# Fitting a helical minibinder to a GGDEF domain

A binder at this site must cover hydrophobic and aromatic side chains while satisfying the lysines, serines and backbone groups scattered among them. Burying a polar group costs its hydrogen bonds to water, so each position poses a choice between packing and polar pairing. The target is a GGDEF domain-containing protein from Halanaerobium saccharolyticum.

Target sequence: MPENLNTEINNFFQADITDNPADILESNKLCRGETFECGPMTFSSIYSLEKRRSKRNNKDIYLVHLKINGTPSPDKLTKAEKILRNTVNKNLRENDVITRWKPRYYLILLVDIVPAVVDKILKRIRNIYNDNFPPAETSISYSYQKI

Starting binder, 94 residues: SIDYEKILKELNERLEELPDIFYAKHGKEGSSYTEELLKKAEDLHNIYFIFILDLMEKSEEDIKKFIKNFEKAIKALEKGDLEEFKKAKKAIEN

Co-folded model of the target and the binder:
């Protein structure tokens, strides 16, 4: 099963996936437009590093969690998690970090972000996700706090 | 020795059950009171995640204090007592 975790680990540890220059350009294009997705251990390490950096640089970071609510079937839950990750990837920056902490629970680290923008971005993500599903079937909720 | 990670995981499980408790006691969709309780539970859950991410930096005294106040906060939300929740949350933050 651990395809998502393996993919995230590979993205974190692999600098060069291909030797072909054209493939490198396509890989960089896709990755540069994407939020950094990783496993929980890698997320915890990045969190600790960024927390130390933010204190030295006096810059704000936020811990966010997103939760998938409802009782969808396993197949629908898999699709819902895929939609959530895609939505986050399209609406967060490449400097931000996301992990699937466990099924239904996602943690996000927002680095170097203007505080007034945090709630707006998260509301946009929630609205996009919720538009894909009937409210009674599944929805997402979130909370965030400055570190 | 005491397994604090296990205790924290068990408290998190109680926290995860709060939405079902709120729906059973106060009604489901559309209740402003239920929505406020759900929001407080989400905020408490974020506090839990921050504490877990910081766990390697915590002393045993810090962990004991967190567990005590976190359980109080959960119990307050189980009862729907927002004033007791505010007190417990403030104690966690100090």
């Amino acid at each position: 099963m651990p395809e998502n975790l393996n993919t995230e680990i590979n993205n974190f540890f692999q600098a060069d996936i291909t030797d072909n220059p054209a493939d490198i350009l396509e890989s960089n294009k896709l990755c540069r437009g994407e939020t950094f997705e990783c496993g929980p251990m890698t997320f915890s390490s990045i969190y600790s590093l960024e927390k130390r950096r933010s204190k030295r640089n006096n810059k704000d970071i936020y811990l966010v969690h997103l939760k998938i609510n409802g009782t969808p079937s396993p197949d629908k839950l898999t699709k819902a998690e895929k939609i959530l990750r895609n939505t986050v990837n399209k609406n967060l920056r490449e400097n931000d970090v996301i992990t699937r902490w466990k099924p239904r629970y996602y943690l996000i680290l927002l680095v170097d972000i203007v505080p007034a923008v945090v709630d707006k971005i998260l509301k946009r993500i929630r609205n996009i996700y919720n538009d894909n599903f009937p409210p009674a079937e599944t929805s997402i909720s979130y909370s965030y706090q400055k570190i | 020795s005491i397994d604090y990670e296990k205790i924290l995981k068990e408290l998190n499980e109680r926290l995860e059950e709060l939405p079902d408790i709120f729906y059973a006691k106060h009604g489901k969709e559309g209740s402003s009171y239920t929505e406020e309780l759900l929001k407080k539970a989400e905020d408490l859950h974020n506090i839990y995640f921050i504490f877990i991410l910081d766990l390697m930096e915590k002393s045993e005294e810090d962990i004991k204090k967190f567990i005590k106040n976190f359980e109080k906060a959960i119990k307050a939300l189980e009862k729907g007592d927002l004033e007791e929740f505010k007190k417990a949350k403030k104690a966690i933050e100090n």

All structures and changes in binding described here are computed, not measured.

The binder lays its second helix across strands and a helix of the target, with its first helix alongside. Each trial alters the template, the best design so far, which changes only when a variant surpasses it. Target residues are identified as such; all others are the binder's.

## Trial 1: Lys39Asn and Asp54Val

The Lys39Asn, Asp54Val variant is likely to bind far less avidly than the template. On the second helix, Lys39 only grazes the target, whereas Asp54 hydrogen-bonds to target Tyr47 and forms a salt bridge with target Lys51. Valine can do neither, but no reliable pose emerges and the two effects cannot be separated.

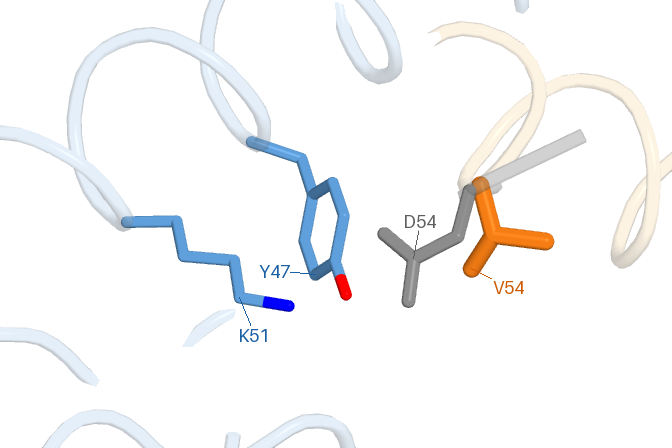
Asp54Val near target Tyr47 and Lys51, with the old side chain gray, the new one orange and target residues blue. The close-ups each come from a single predicted structure, whose polar contacts are dashed; the text follows the consensus of the predictions, so the two can differ.

## Trial 2: Asp43Ala and Leu53Phe

The Asp43Ala, Leu53Phe variant is predicted to perform far worse than the template. Asp43 hydrogen-bonds to target Ser143, and Leu53 nestles among target Phe43, Ser44, Tyr47, Leu63 and Trp101. Alanine forfeits the bond and phenylalanine may crowd the pocket, though the binder's placement is too uncertain to tell.

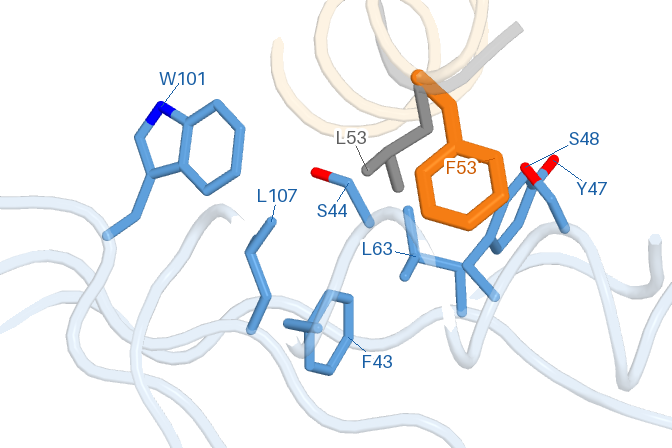
Leu53Phe among target Phe43, Tyr47, Leu63 and Trp101.

## Trial 3: Asp54Ser

Carrying Asp54Ser, the binder is severely impaired in predicted binding. The short, neutral serine hardly reaches target Tyr47, and both position 54 and Glu57 lose their salt bridges to target Lys51. Contacts gained by Asn46 and Leu53 evidently do not compensate.

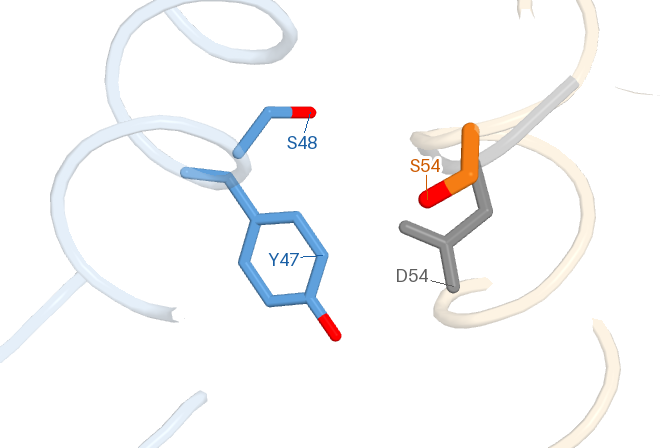
Asp54Ser beside target Tyr47 and Ser48.

## Trial 4: His45Glu and Asn46Gly

With His45Glu and Asn46Gly applied, predicted binding weakens. Position 45 trades packing against target Tyr105 for contact with target His65 and a salt bridge to target Lys67. Glycine abandons Asn46's hydrogen bonds to target Leu63 and His65, along with its packing. That gap, in mid-helix where glycine is also destabilizing, may outweigh the new bridge.

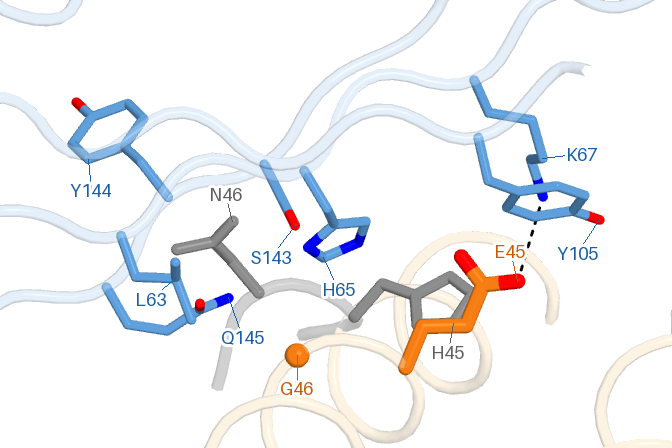
His45Glu and Asn46Gly near target Leu63, His65, Lys67 and Tyr105.

## Trial 5: Glu16Ser

Glu16Ser is expected to be a major setback for binding. From the first helix, Glu16 pairs with target Lys102 and rests against target Tyr105. Serine lacks both the charge and the reach, which may explain why no convincing complex is found.

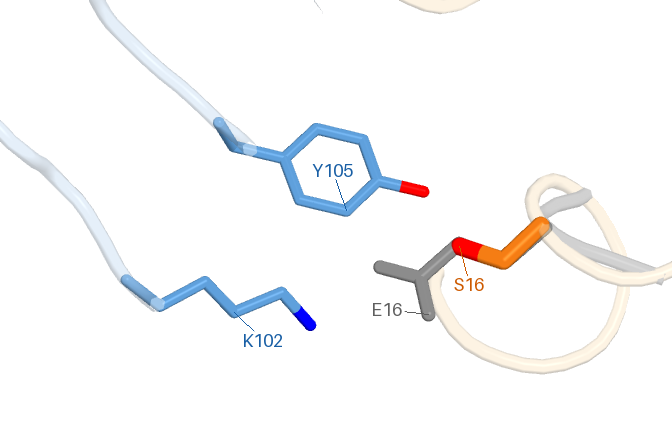
Glu16Ser near target Lys102 and Tyr105.

## Trial 6: Glu16Gln

The Glu16Gln variant is likely to bind much less avidly than the template, again without a dependable pose. Glutamine keeps glutamate's length but is neutral, suggesting that the charge facing target Lys102 matters.

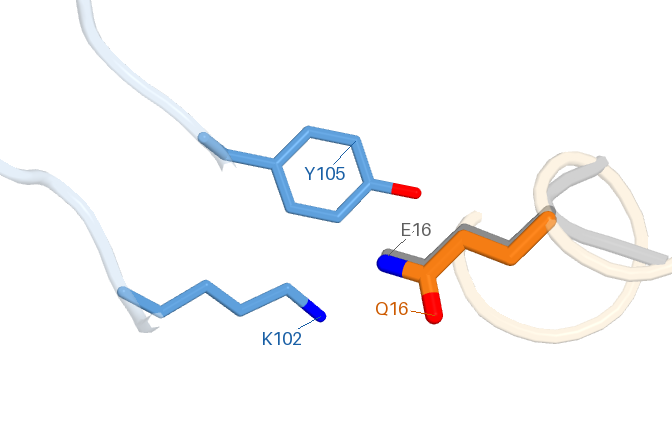
Glu16Gln near target Lys102 and Tyr105.

## Trial 7: Asp43Val and Asp54Lys

The Asp43Val, Asp54Lys variant is predicted to fare far worse than the template, and cannot be placed with confidence. Valine cannot hydrogen-bond to target Ser143, and Lys54 would set a positive charge beside target Lys51. Either could be responsible.

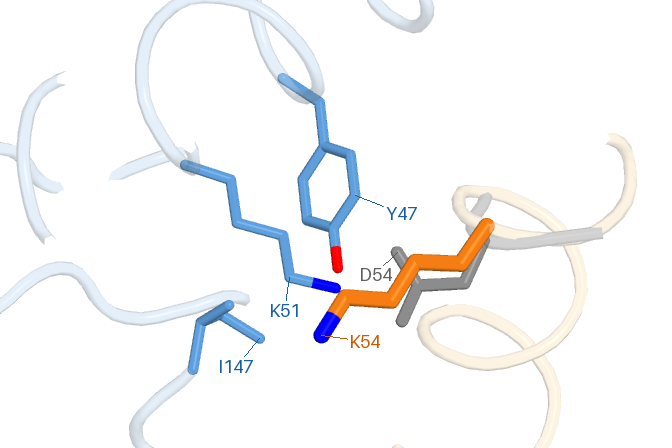
Asp54Lys near target Tyr47, Lys51 and Ile147.

## Trial 8: Asn46His and Ile47Phe

Carrying Asn46His and Ile47Phe, the binder is impaired in predicted binding. Histidine still hydrogen-bonds to target Leu63 and His65 and adds a bond to the backbone of target Gln145, which position 47 merely brushes before and after. Ile50 loses its packing against target Leu63, but the contacts offer no clear explanation.

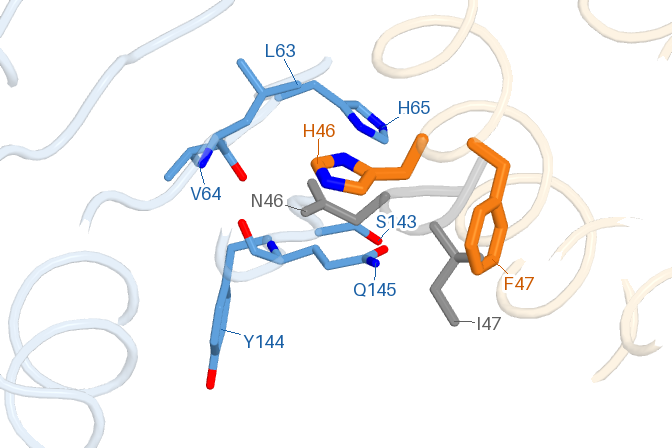
Asn46His and Ile47Phe near target Leu63, His65 and Gln145.

## Trial 9: Asn12Tyr

When Asn12Tyr is applied, binding should weaken sharply. Asn12, on the first helix, only skims target Lys102. A bulky ring might disturb that lysine's pairing with Glu16, but with no trustworthy pose this is conjecture.

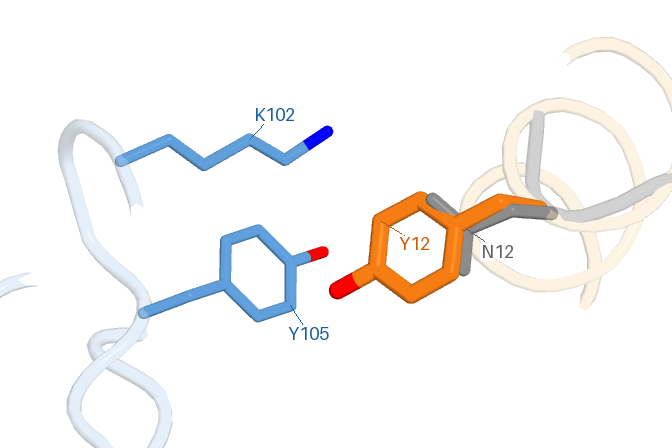
Asn12Tyr near target Lys102 and Tyr105.

## Trial 10: Leu53Ile

Leu53Ile is a large predicted setback, leaving no settled pose. Isoleucine is similarly hydrophobic but branches closer to the backbone, so the pocket by target Tyr47 and Leu63 probably selects for shape.

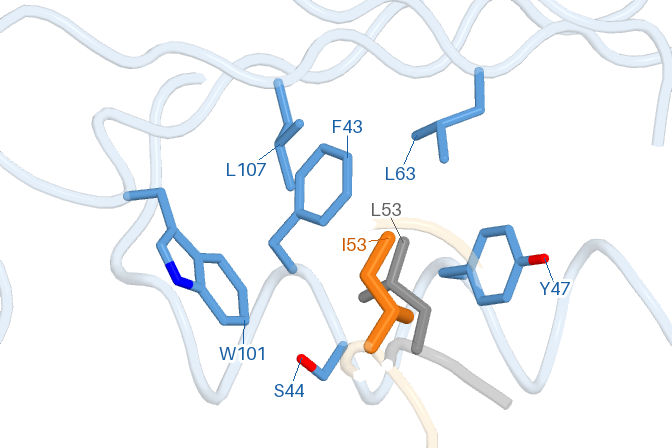
Leu53Ile among target Phe43, Tyr47, Leu63 and Trp101.

## Trial 11: Glu16Trp and Phe49Asn

The Glu16Trp, Phe49Asn variant is likely to bind far less avidly than the template. It removes both the charge facing target Lys102 and the ring that lies against target His65, Trp101 and Leu107. No credible complex remains to apportion the loss.

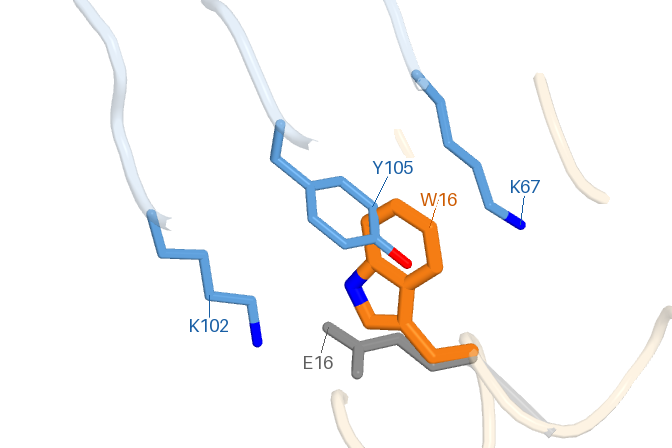
Glu16Trp near target Lys67, Lys102 and Tyr105.

## Trial 12: Lys39Gln

The Lys39Gln variant is predicted to perform better than the template. Lysine only grazes target Tyr142 and Ser143, whereas glutamine hydrogen-bonds to the backbone of that tyrosine. An amide suits exposed strand backbone, which probably explains the gain. Gln39 joins the template.

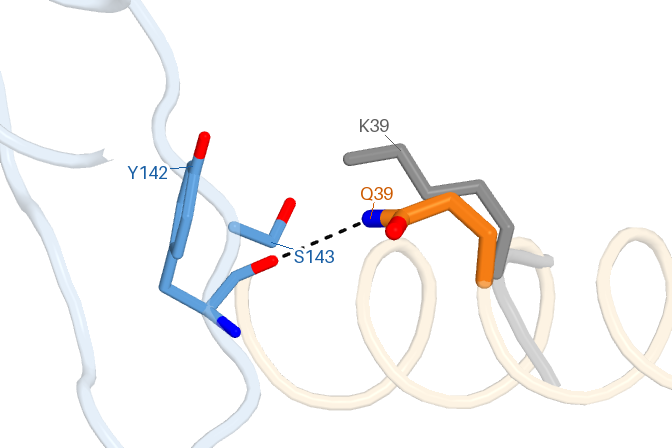
Lys39Gln beside target Tyr142 and Ser143.

## Trial 13: Glu16Asp and Glu42Trp

Carrying Glu16Asp and Glu42Trp, the binder is greatly impaired in predicted binding. The shorter Asp16 still pairs with target Lys102 but no longer packs against target Tyr105. Position 42 exchanges hydrogen bonds to target His65 and Ser141, and a salt bridge to target Lys67, for bulky packing. Gln39 and Asp43 also lose their hydrogen bonds, suggesting a poorly seated helix.

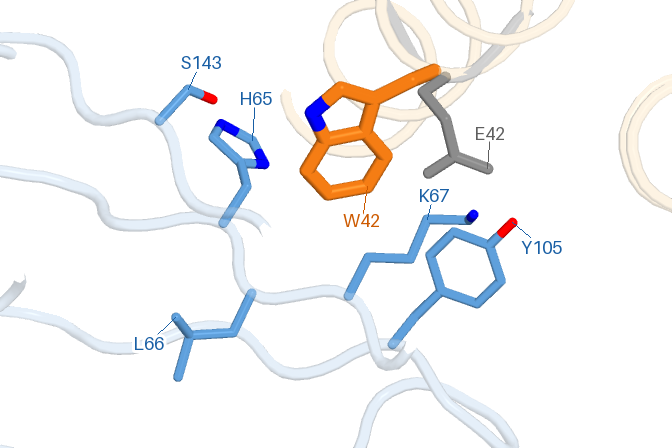
Glu42Trp near target His65, Lys67 and Tyr105.

## Trial 14: Asp54Asn

With Asp54Asn, binding is expected to weaken greatly. Asparagine keeps the contacts with target Tyr47, but the salt bridge to target Lys51 becomes a neutral hydrogen bond, and Gln39 loses its backbone bond. Like serine, it points to a need for negative charge here.

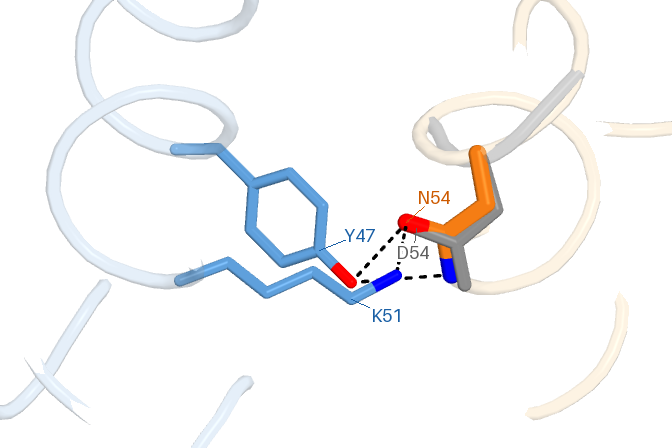
Asp54Asn beside target Tyr47 and Lys51.

## Trial 15: Glu42Ile and Asn46Leu

Together, Glu42Ile and Asn46Leu are a predicted improvement for binding. Both give up polar bonds for packing: Ile42 against target Lys67, Ser141, Tyr142 and Ser143, and Leu46 against target Leu63, His65, Ser143, Tyr144 and Gln145. The pose shifts, and Asp20 on the first helix gains salt bridges to target Lys67 and Arg104 and a backbone bond to target Gly70. Burying nonpolar groups probably costs less desolvation, though neither change can take sole credit. Both enter the template.

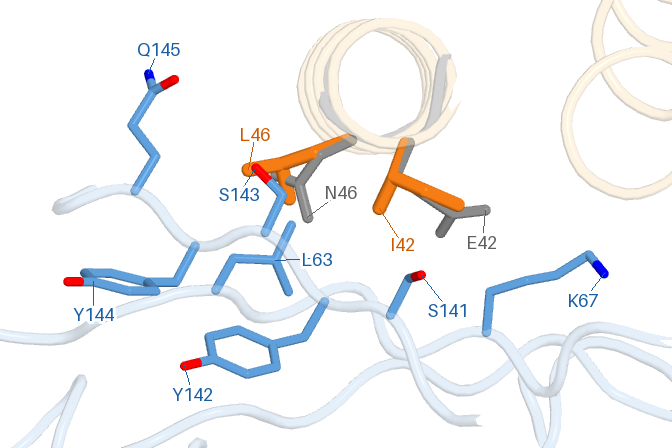
Glu42Ile and Asn46Leu near target Leu63, Lys67, Ser141 and Ser143.

## Trial 16: Lys9Glu

The Lys9Glu variant is likely to bind about as well as the template. Neither side chain keeps a steady contact with the target, so this first-helix charge appears to matter little. Lys9 stays.

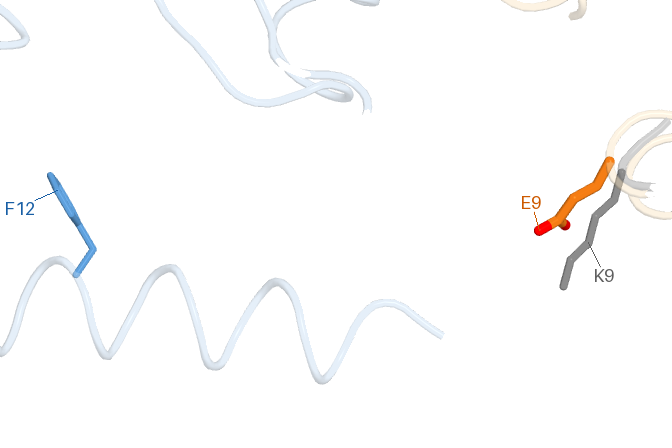
Lys9Glu with target Phe12.

## Trial 17: Gln39Lys and Ile42Glu

The Gln39Lys, Ile42Glu variant is predicted to perform worse than the template. These reversions remove the backbone bond to target Tyr142 and restore hydrogen bonds to target His65 and Ser141. Asp20 loses its salt bridges and backbone bond, so Leu46 alone apparently cannot sustain that arrangement.

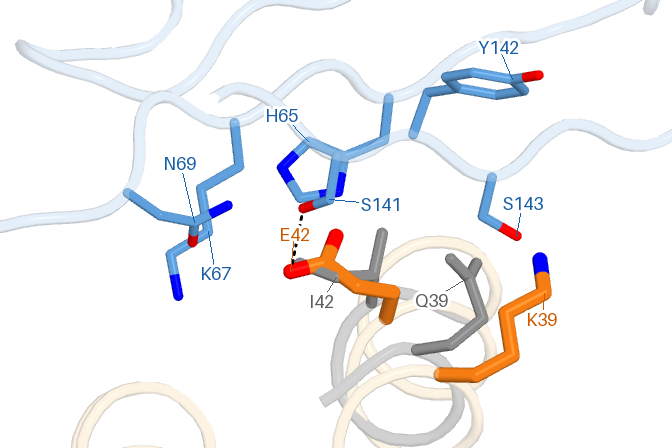
Gln39Lys and Ile42Glu near target His65, Lys67, Ser141 and Tyr142.

## Trial 18: Asp43Tyr and Phe49Tyr

Carrying Asp43Tyr and Phe49Tyr, the binder is heavily impaired in predicted binding, with no reliable pose. A large ring replaces the aspartate bonded to target Ser143, and a hydroxyl may be buried near target Trp101 and Leu107. Either could do the damage.

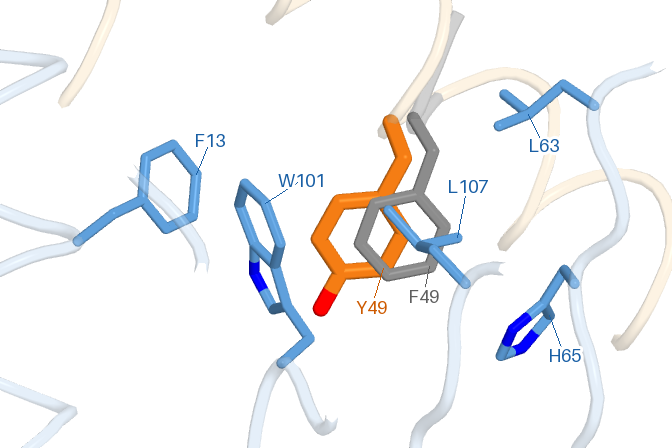
Phe49Tyr near target His65, Trp101 and Leu107.

## The resulting design

The best design carries Lys39Gln, Glu42Ile and Asn46Leu. It has a confidently modelled interface and is predicted to bind far better than the starting binder.

Final sequence: SIDYEKILKELNERLEELPDIFYAKHGKEGSSYTEELLQKAIDLHLIYFIFILDLMEKSEEDIKKFIKNFEKAIKALEKGDLEEFKKAKKAIEN

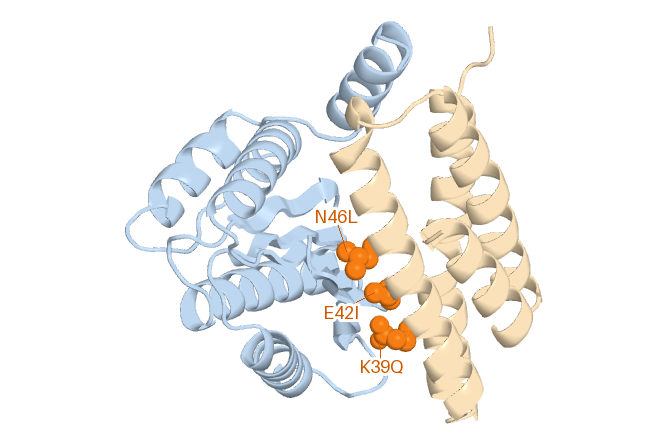
The final complex, with the target pale blue, the binder pale orange and side chains that differ from the start as orange spheres.

## What this target wants

The predictions favor a hydrophobic stripe on the second helix: Ile42 and Leu46 over the target's strands, Phe49 against target Trp101, and leucine specifically at 53. The evidence for 42, 46 and 49 comes only from paired changes.

Around that stripe they favor acids facing the target's basic residues, especially Glu16 at target Lys102 and Asp54 at target Lys51. Gln39 supplies an amide for the backbone of target Tyr142. Asp43 bonds to target Ser143, Asp20 pairs with target Lys67 and Arg104, and Tyr23 packs against the loops around target Gly70 and Thr138, though none of these is tested alone.

The predictions argue against neutralizing 16 or 54, even with a matching amide, reshaping Leu53, or placing tyrosine at 12. Paired trials also caution against glycine at 46 and tryptophan at 42.